Ranking variants of a minibinder against a PTS EIIB type-2 domain

The starting design is an 86-residue helical minibinder that rests its third, fourth and fifth helices against a PTS EIIB type-2 domain-containing protein from Actinomycetes.

Target sequence: MKHVAVVCGAGVATSSVIRKRIEAHYDVRKIDVNVTQATVMDLLSPQFSADAIVTTVTIPTSIGIPQLSGMPLLLGTDSRVTFEALDQLLGFTSRREDPQA

Starting binder: SSAWEEFAARLRRDAGFPAEALERFADLVRRQGGDLSEFGRFMLRKLAHRERSPRFRRLFREATDDEGVELMSLMYDEFLAARRAQ

In silico complex, binder last:
Amino acid sequence: MKHVAVVCGAGVATSSVIRKRIEAHYDVRKIDVNVTQATVMDLLSPQFSADAIVTTVTIPTSIGIPQLSGMPLLLGTDSRVTFEALDQLLGFTSRREDPQA
Amino acid sequence: SSAWEEFAARLRRDAGFPAEALERFADLVRRQGGDLSEFGRFMLRKLAHRERSPRFRRLFREATDDEGVELMSLMYDEFLAARRAQ
Repeated sequence: MKHVAVVCGAGVATSSVIRKRIEAHYDVRKIDVNVTQATVMDLLSPQFSADAIVTTVTIPTSIGIPQLSGMPLLLGTDSRVTFEALDQLLGFTSRREDPQA
Repeated sequence: SSAWEEFAARLRRDAGFPAEALERFADLVRRQGGDLSEFGRFMLRKLAHRERSPRFRRLFREATDDEGVELMSLMYDEFLAARRAQ
């Protein structure tokens, strides 16, 4: 099961909106994805892991986990592009439109 | 020395965090009347040897001064949220 961590600073309400949007997106598609809310302090733990981070705050790329902006999901704008990118990070694109290269 | 000074020294020593970013952050908190000593105690409890991990060191060592101030400010907001939950 793939794991997505949502990071929005200390704001629980903002990250909850993004988490619910991601959960709903994959629930409709019948794909199991574990979506959690995390703080910046959680990212610093050596035990923390995720397959992708969706964030509204600046996190240096040196964190070593692929990340995407969560702002489109929060604002309710062009979310399709964000989910296409998230699918690529999680490895779901081969199911959707794999041309058998 | 205060808990803030101890925390800041550990970040500089163990993670290579930019000293200027720490001073800029401390100045921001002082201008707002915030409590660096209580924040320092919160951070020392939360670190739990995190500063030894390669991820922790990469994050702070490779941060620009502006990124460093932003990271500290986000952690300060977590501290404030934790206080409010008590």

Target residues are always identified as such; all others are the binder's. M43, K46 and M75 surround target M41, while R50, F56 and F60 meet target L44. R55, R58 and E78 hydrogen-bond to the target's backbone, and L74 lies against target V40 and V57.

Every structure here, like every gain, loss or tie, is computed rather than measured. Each round alters the baseline, meaning the best design so far.

1. Any predicted binding penalty from H49->E + L59->V? None; it's a large bonus. On helix 3, H49 has no lasting contact, whereas glutamate grazes target P46. On helix 4, L59 touches target P60 and I63, while the shorter valine meets target L44, S62 and I63. Valine may fit more snugly, but neither change can be credited alone. Both enter the baseline.

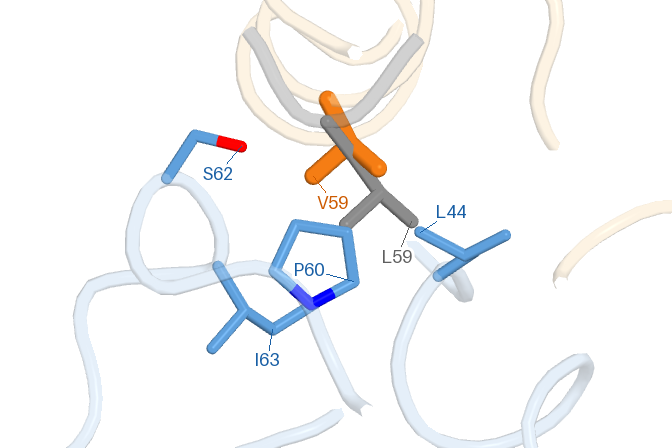
L59->V beside target L44, P60, S62 and I63, with the old side chain gray, the new one orange and target residues blue. Throughout, dashed lines are the polar contacts of just the one model drawn; a bond that most other predictions lack is treated as absent in the text.

2. Could E49->I cost the binder some of its grip? No, the modelled grip stays about the same. Isoleucine settles against target P46, which glutamate only brushes, but the added nonpolar contact brings no clear benefit. E49 stays.

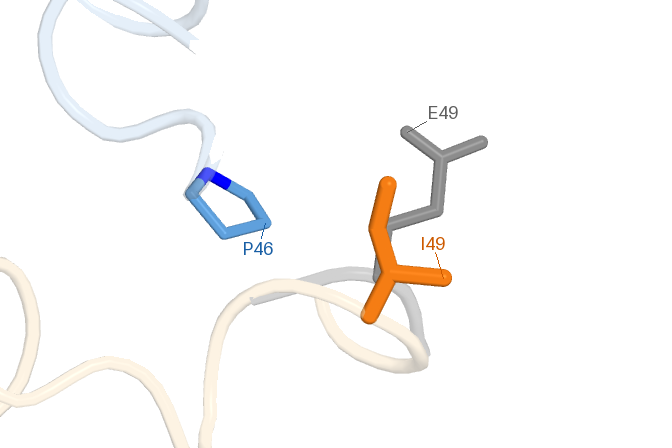
E49->I beside target P46.

3. Does E62->F do anything to predicted binding? Not really, it's neutral. On helix 4, glutamate rests against target S62, and the ring hardly reaches it. A small polar serine probably offers phenylalanine little to cover. E62 stays.

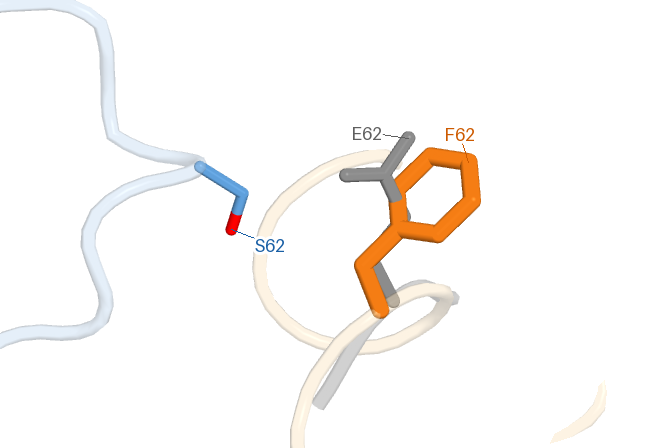
E62->F beside target S62.

4. Should F60->R be considered a downgrade from the baseline? No, a predicted upgrade. This helix 4 position gives up its contact with target L44, and arginine finds no steady partner. R58 gains a hydrogen bond to the backbone of target I63, so the benefit may be indirect. R60 is carried forward.

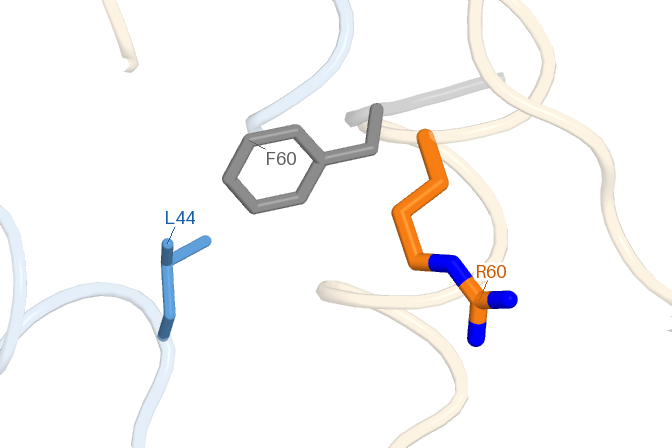
F60->R beside target L44.

5. What is the binding consequence of R58->E + L71->S? Greatly reduced binding is predicted, with no reliable placement on the target. In the baseline, R58 bonds to the backbone of target S62 and I63, and L71 on helix 5 covers target P60. Glutamate cannot donate those hydrogen bonds and serine offers little nonpolar surface, so either could be responsible. Neither is kept.

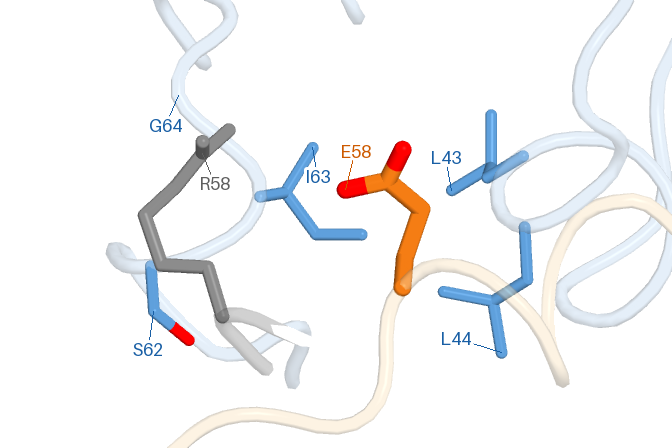
R58->E laid onto the earlier design's pose, with target L43, L44, S62, I63 and G64.

6. Any predicted binding penalty from R55->W + E78->Y? Yes, a large one, and the binding position becomes uncertain. R55 on helix 4 normally bonds to the backbone of target L43, F48 and I63, and E78 on helix 5 to target T39, V40 and M41. Bulky rings probably cannot reproduce these bonds, though the two effects are not separated. The baseline stands.

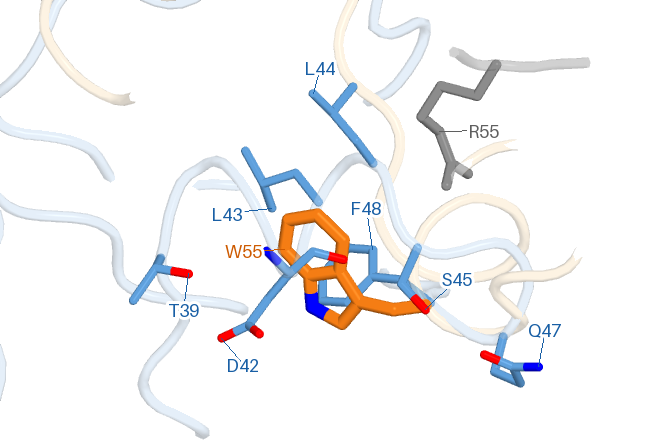
R55->W laid onto the earlier design's pose, with target T39, D42, L43, L44, S45, Q47 and F48.

7. Could M75->L cost the binder some of its grip? Yes, the computed grip loosens sharply. Methionine on helix 5 touches target M41. Leucine also reaches target V40 and L44, but the binder shifts, and K46 and R50 leave target M41. A new salt bridge from R50 to target D42 does not compensate. The branched side chain may fit poorly where flexible methionine adapts. M75 stays.

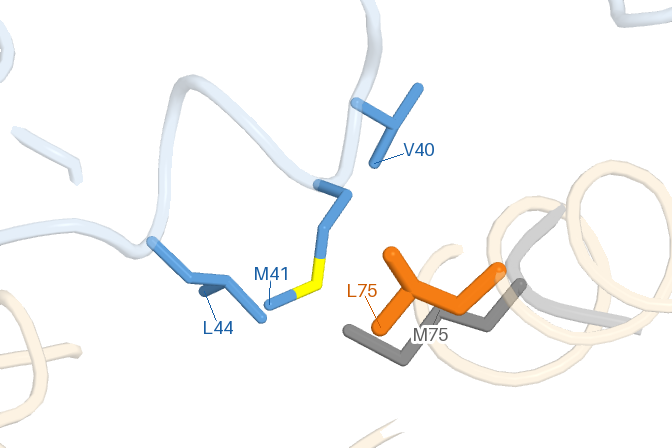
M75->L among target V40, M41 and L44.

8. Does L74->Q + E78->D do anything to predicted binding? Yes, it weakens it greatly, leaving no dependable bound arrangement. Glutamine puts a polar group where leucine meets target V40 and V57. Aspartate keeps E78's charge but may be too short to reach target T39 and the backbone of target V40 and M41. Either could matter, and both are dropped.

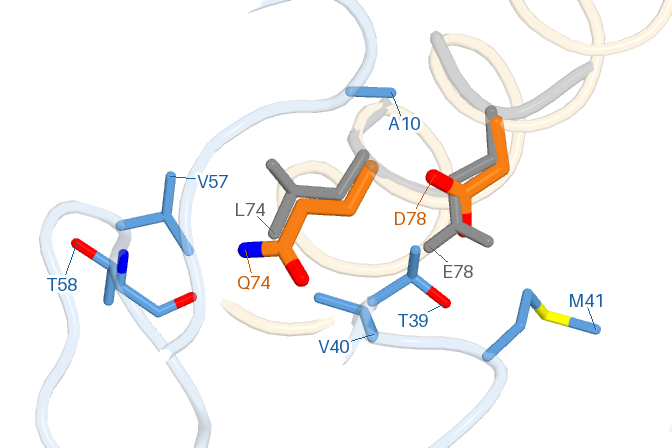
L74->Q + E78->D laid onto the earlier design's pose, with target A10, T39, V40, M41, V57 and T58.

9. Is L74->F a downgrade from the baseline? Yes, a steep predicted downgrade, with no trustworthy placement. Phenylalanine is hydrophobic like leucine, which suggests that the space beside target V40 and V57 also demands a particular size and shape. L74 stays.

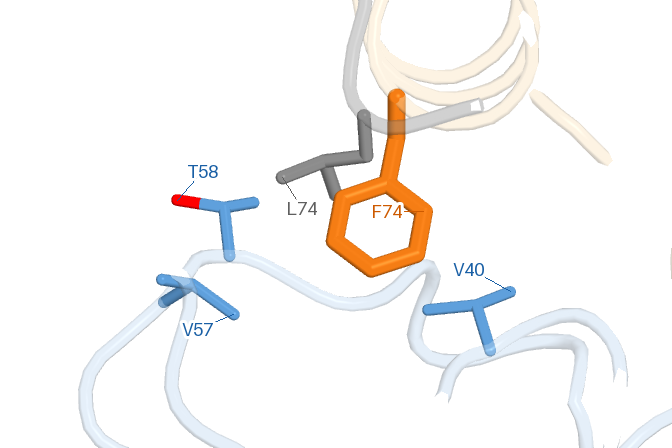
L74->F near target V40, V57 and T58.

10. What does R50->Y mean for binding? Enhanced binding is predicted. Arginine on helix 3 touches target M41, L44 and S45 and bonds to the backbone of target M41; tyrosine retains only target L44 and S45. Nearby, F42 replaces M43 and K46 against target M41, and R52 meets target P46. The flat ring may seat this helix more favorably. Y50 joins the baseline.

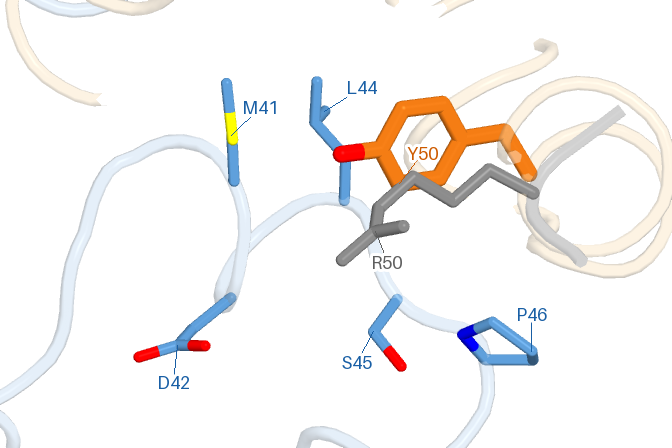
R50->Y with target M41, D42, L44, S45 and P46.

11. Any predicted binding penalty from E49->R? Yes, a penalty. Arginine still touches target P46 but lacks the hydrogen bond that glutamate now makes to target S45. Since isoleucine is tolerated in round 2, the trouble may lie more in adding positive charge near K46 and R52. E49 stays.

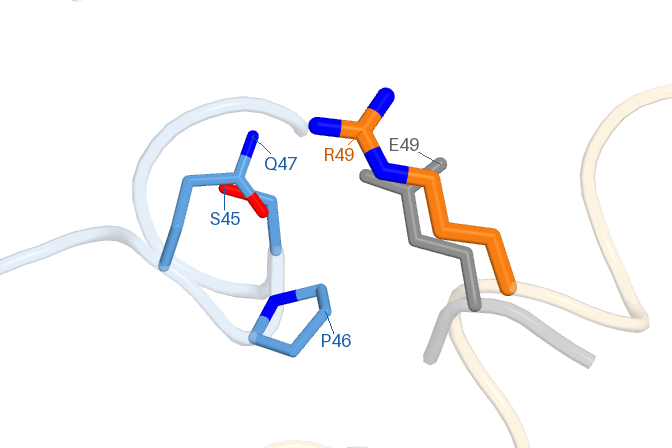
E49->R beside target S45, P46 and Q47.

12. Could V59->H cost the binder some of its grip? Yes, the expected grip loosens greatly, and no convincing bound position emerges. Valine nestles among target P60, S62 and I63, where a larger, more polar ring probably cannot fit. V59 stays.

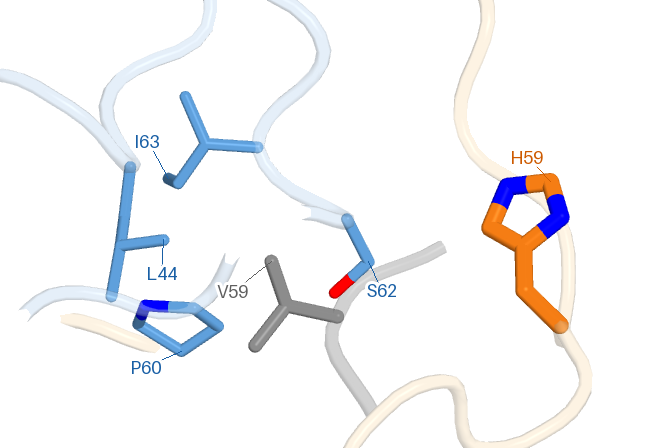
V59->H laid onto the earlier design's pose, with target L44, P60, S62 and I63.

13. Does R58->N + E67->L do anything to predicted binding? Yes, it weakens it severely, leaving the binder's placement unresolved. Asparagine may be too short for R58's bonds to the backbone of target S62 and I63. Leucine removes a charge from helix 5, where E67 leans on target P60. Their shares of the loss are unknown, and neither is kept.

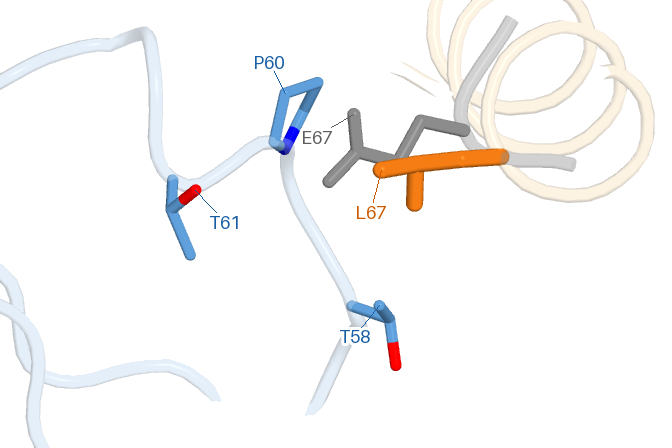
E67->L laid onto the earlier design's pose, with target T58, P60 and T61.

14. Should E67->Q + E78->N count as a downgrade? Yes, a large one in the prediction. Q67 lets go of target P60. N78 still touches target T39 and M41, but loses target A10 and V40 along with glutamate's backbone bonds. Lost charge at either position, or shorter reach at 78, could explain this. The baseline stands.

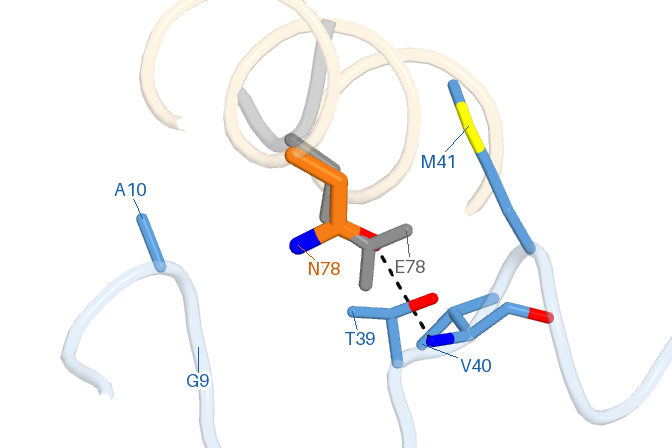
E78->N with target G9, A10, T39, V40 and M41.

15. What is the binding consequence of E49->Y? Predicted binding is essentially unaltered. Tyrosine spreads across target S45, P46 and Q47, exchanging glutamate's hydrogen bond to target S45 for one to target Q47. The trade appears even, and E49 stays.

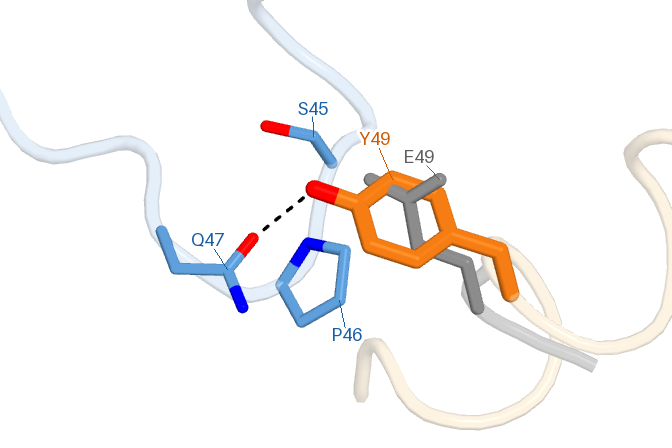
E49->Y beside target S45, P46 and Q47.

16. Any predicted binding penalty from Y50->M + E78->N? Yes, a penalty. Methionine only skims target M41 and L44, whereas tyrosine lies against target L44 and S45. Asparagine keeps the backbone bond to target M41 but loses that to target V40. The drop is milder than in round 14, which shares E78->N, hinting that E67->Q contributes there. Neither change is kept.

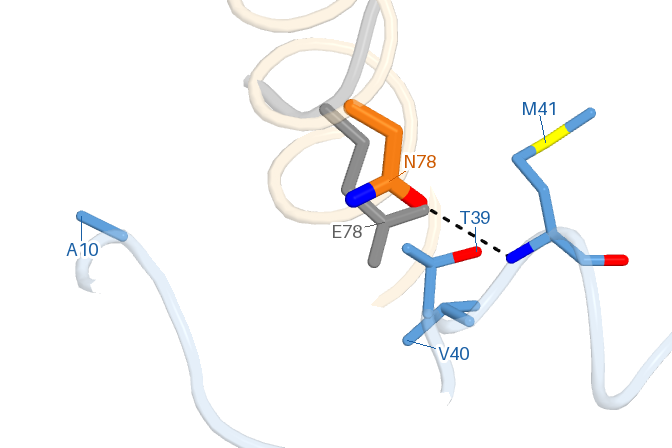
E78->N with target A10, T39, V40 and M41.

17. Could R52->L cost the binder some of its grip? No, the modelled grip holds about level. Both side chains reach from helix 3 to target P46, suggesting that this contact needs carbon surface more than charge. R52 stays.

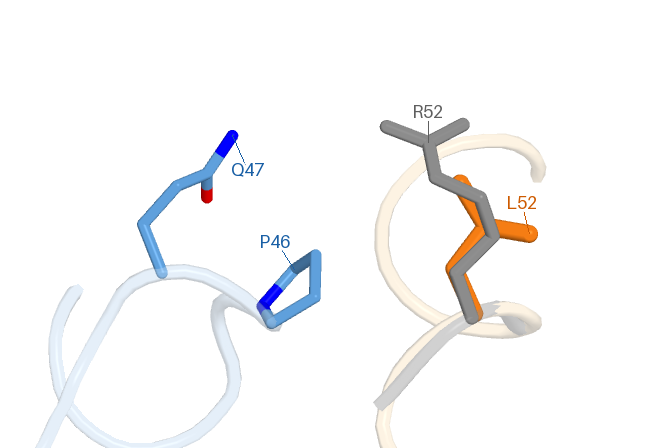
R52->L beside target P46 and Q47.

18. Does R55->K do anything to predicted binding? Not really, it's neutral. Lysine preserves the bonds to the backbone of target L43, S45 and F48, and rests on target L44 and I63 where arginine rests on target F48 and I63. Either long, positive donor seems to serve. R55 stays.

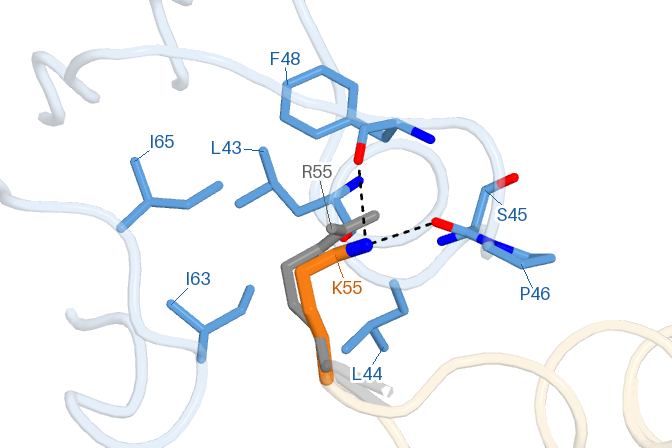
R55->K with target L43, L44, S45, P46, F48 and I63.

The best design overall is the baseline from round 10. It carries H49->E + R50->Y + L59->V + F60->R and is predicted to bind far better than the start.

Final binder: SSAWEEFAARLRRDAGFPAEALERFADLVRRQGGDLSEFGRFMLRKLAEYERSPRFRRVRREATDDEGVELMSLMYDEFLAARRAQ

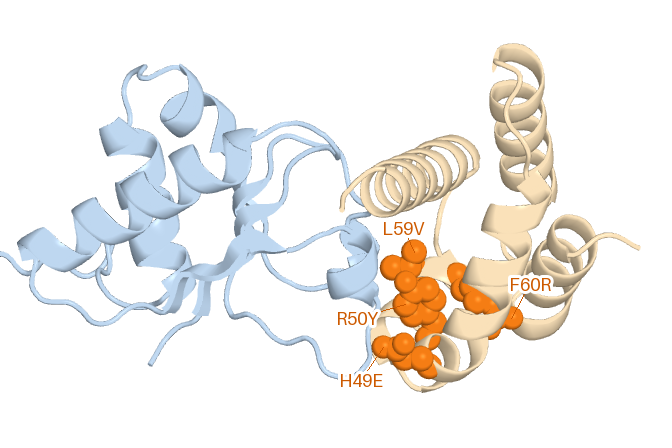
The whole final complex, with the target pale blue, the binder pale orange and the side chains that differ from the start as orange spheres.

Against this target, the predictions favor closely fitted nonpolar side chains: methionine at 75 on target M41 and L44, leucine at 74 on target V40 and V57, compact valine at 59 by target P60 and I63, and tyrosine at 50 over target L44 and S45. Around these they favor long side chains that bond to the target's backbone: arginine or lysine at 55, arginine at 58 and glutamate at 78. The case for R58 and E78 rests on paired changes, as does that for keeping E67 and L71 against target P60.

Positions 49, 52 and 62 are more forgiving, and 60 fares better as arginine than phenylalanine despite making no steady contact. The predictions argue against arginine at 49, histidine at 59, phenylalanine at 74 and leucine at 75, and, less certainly, against shortening the side chains at 58 and 78.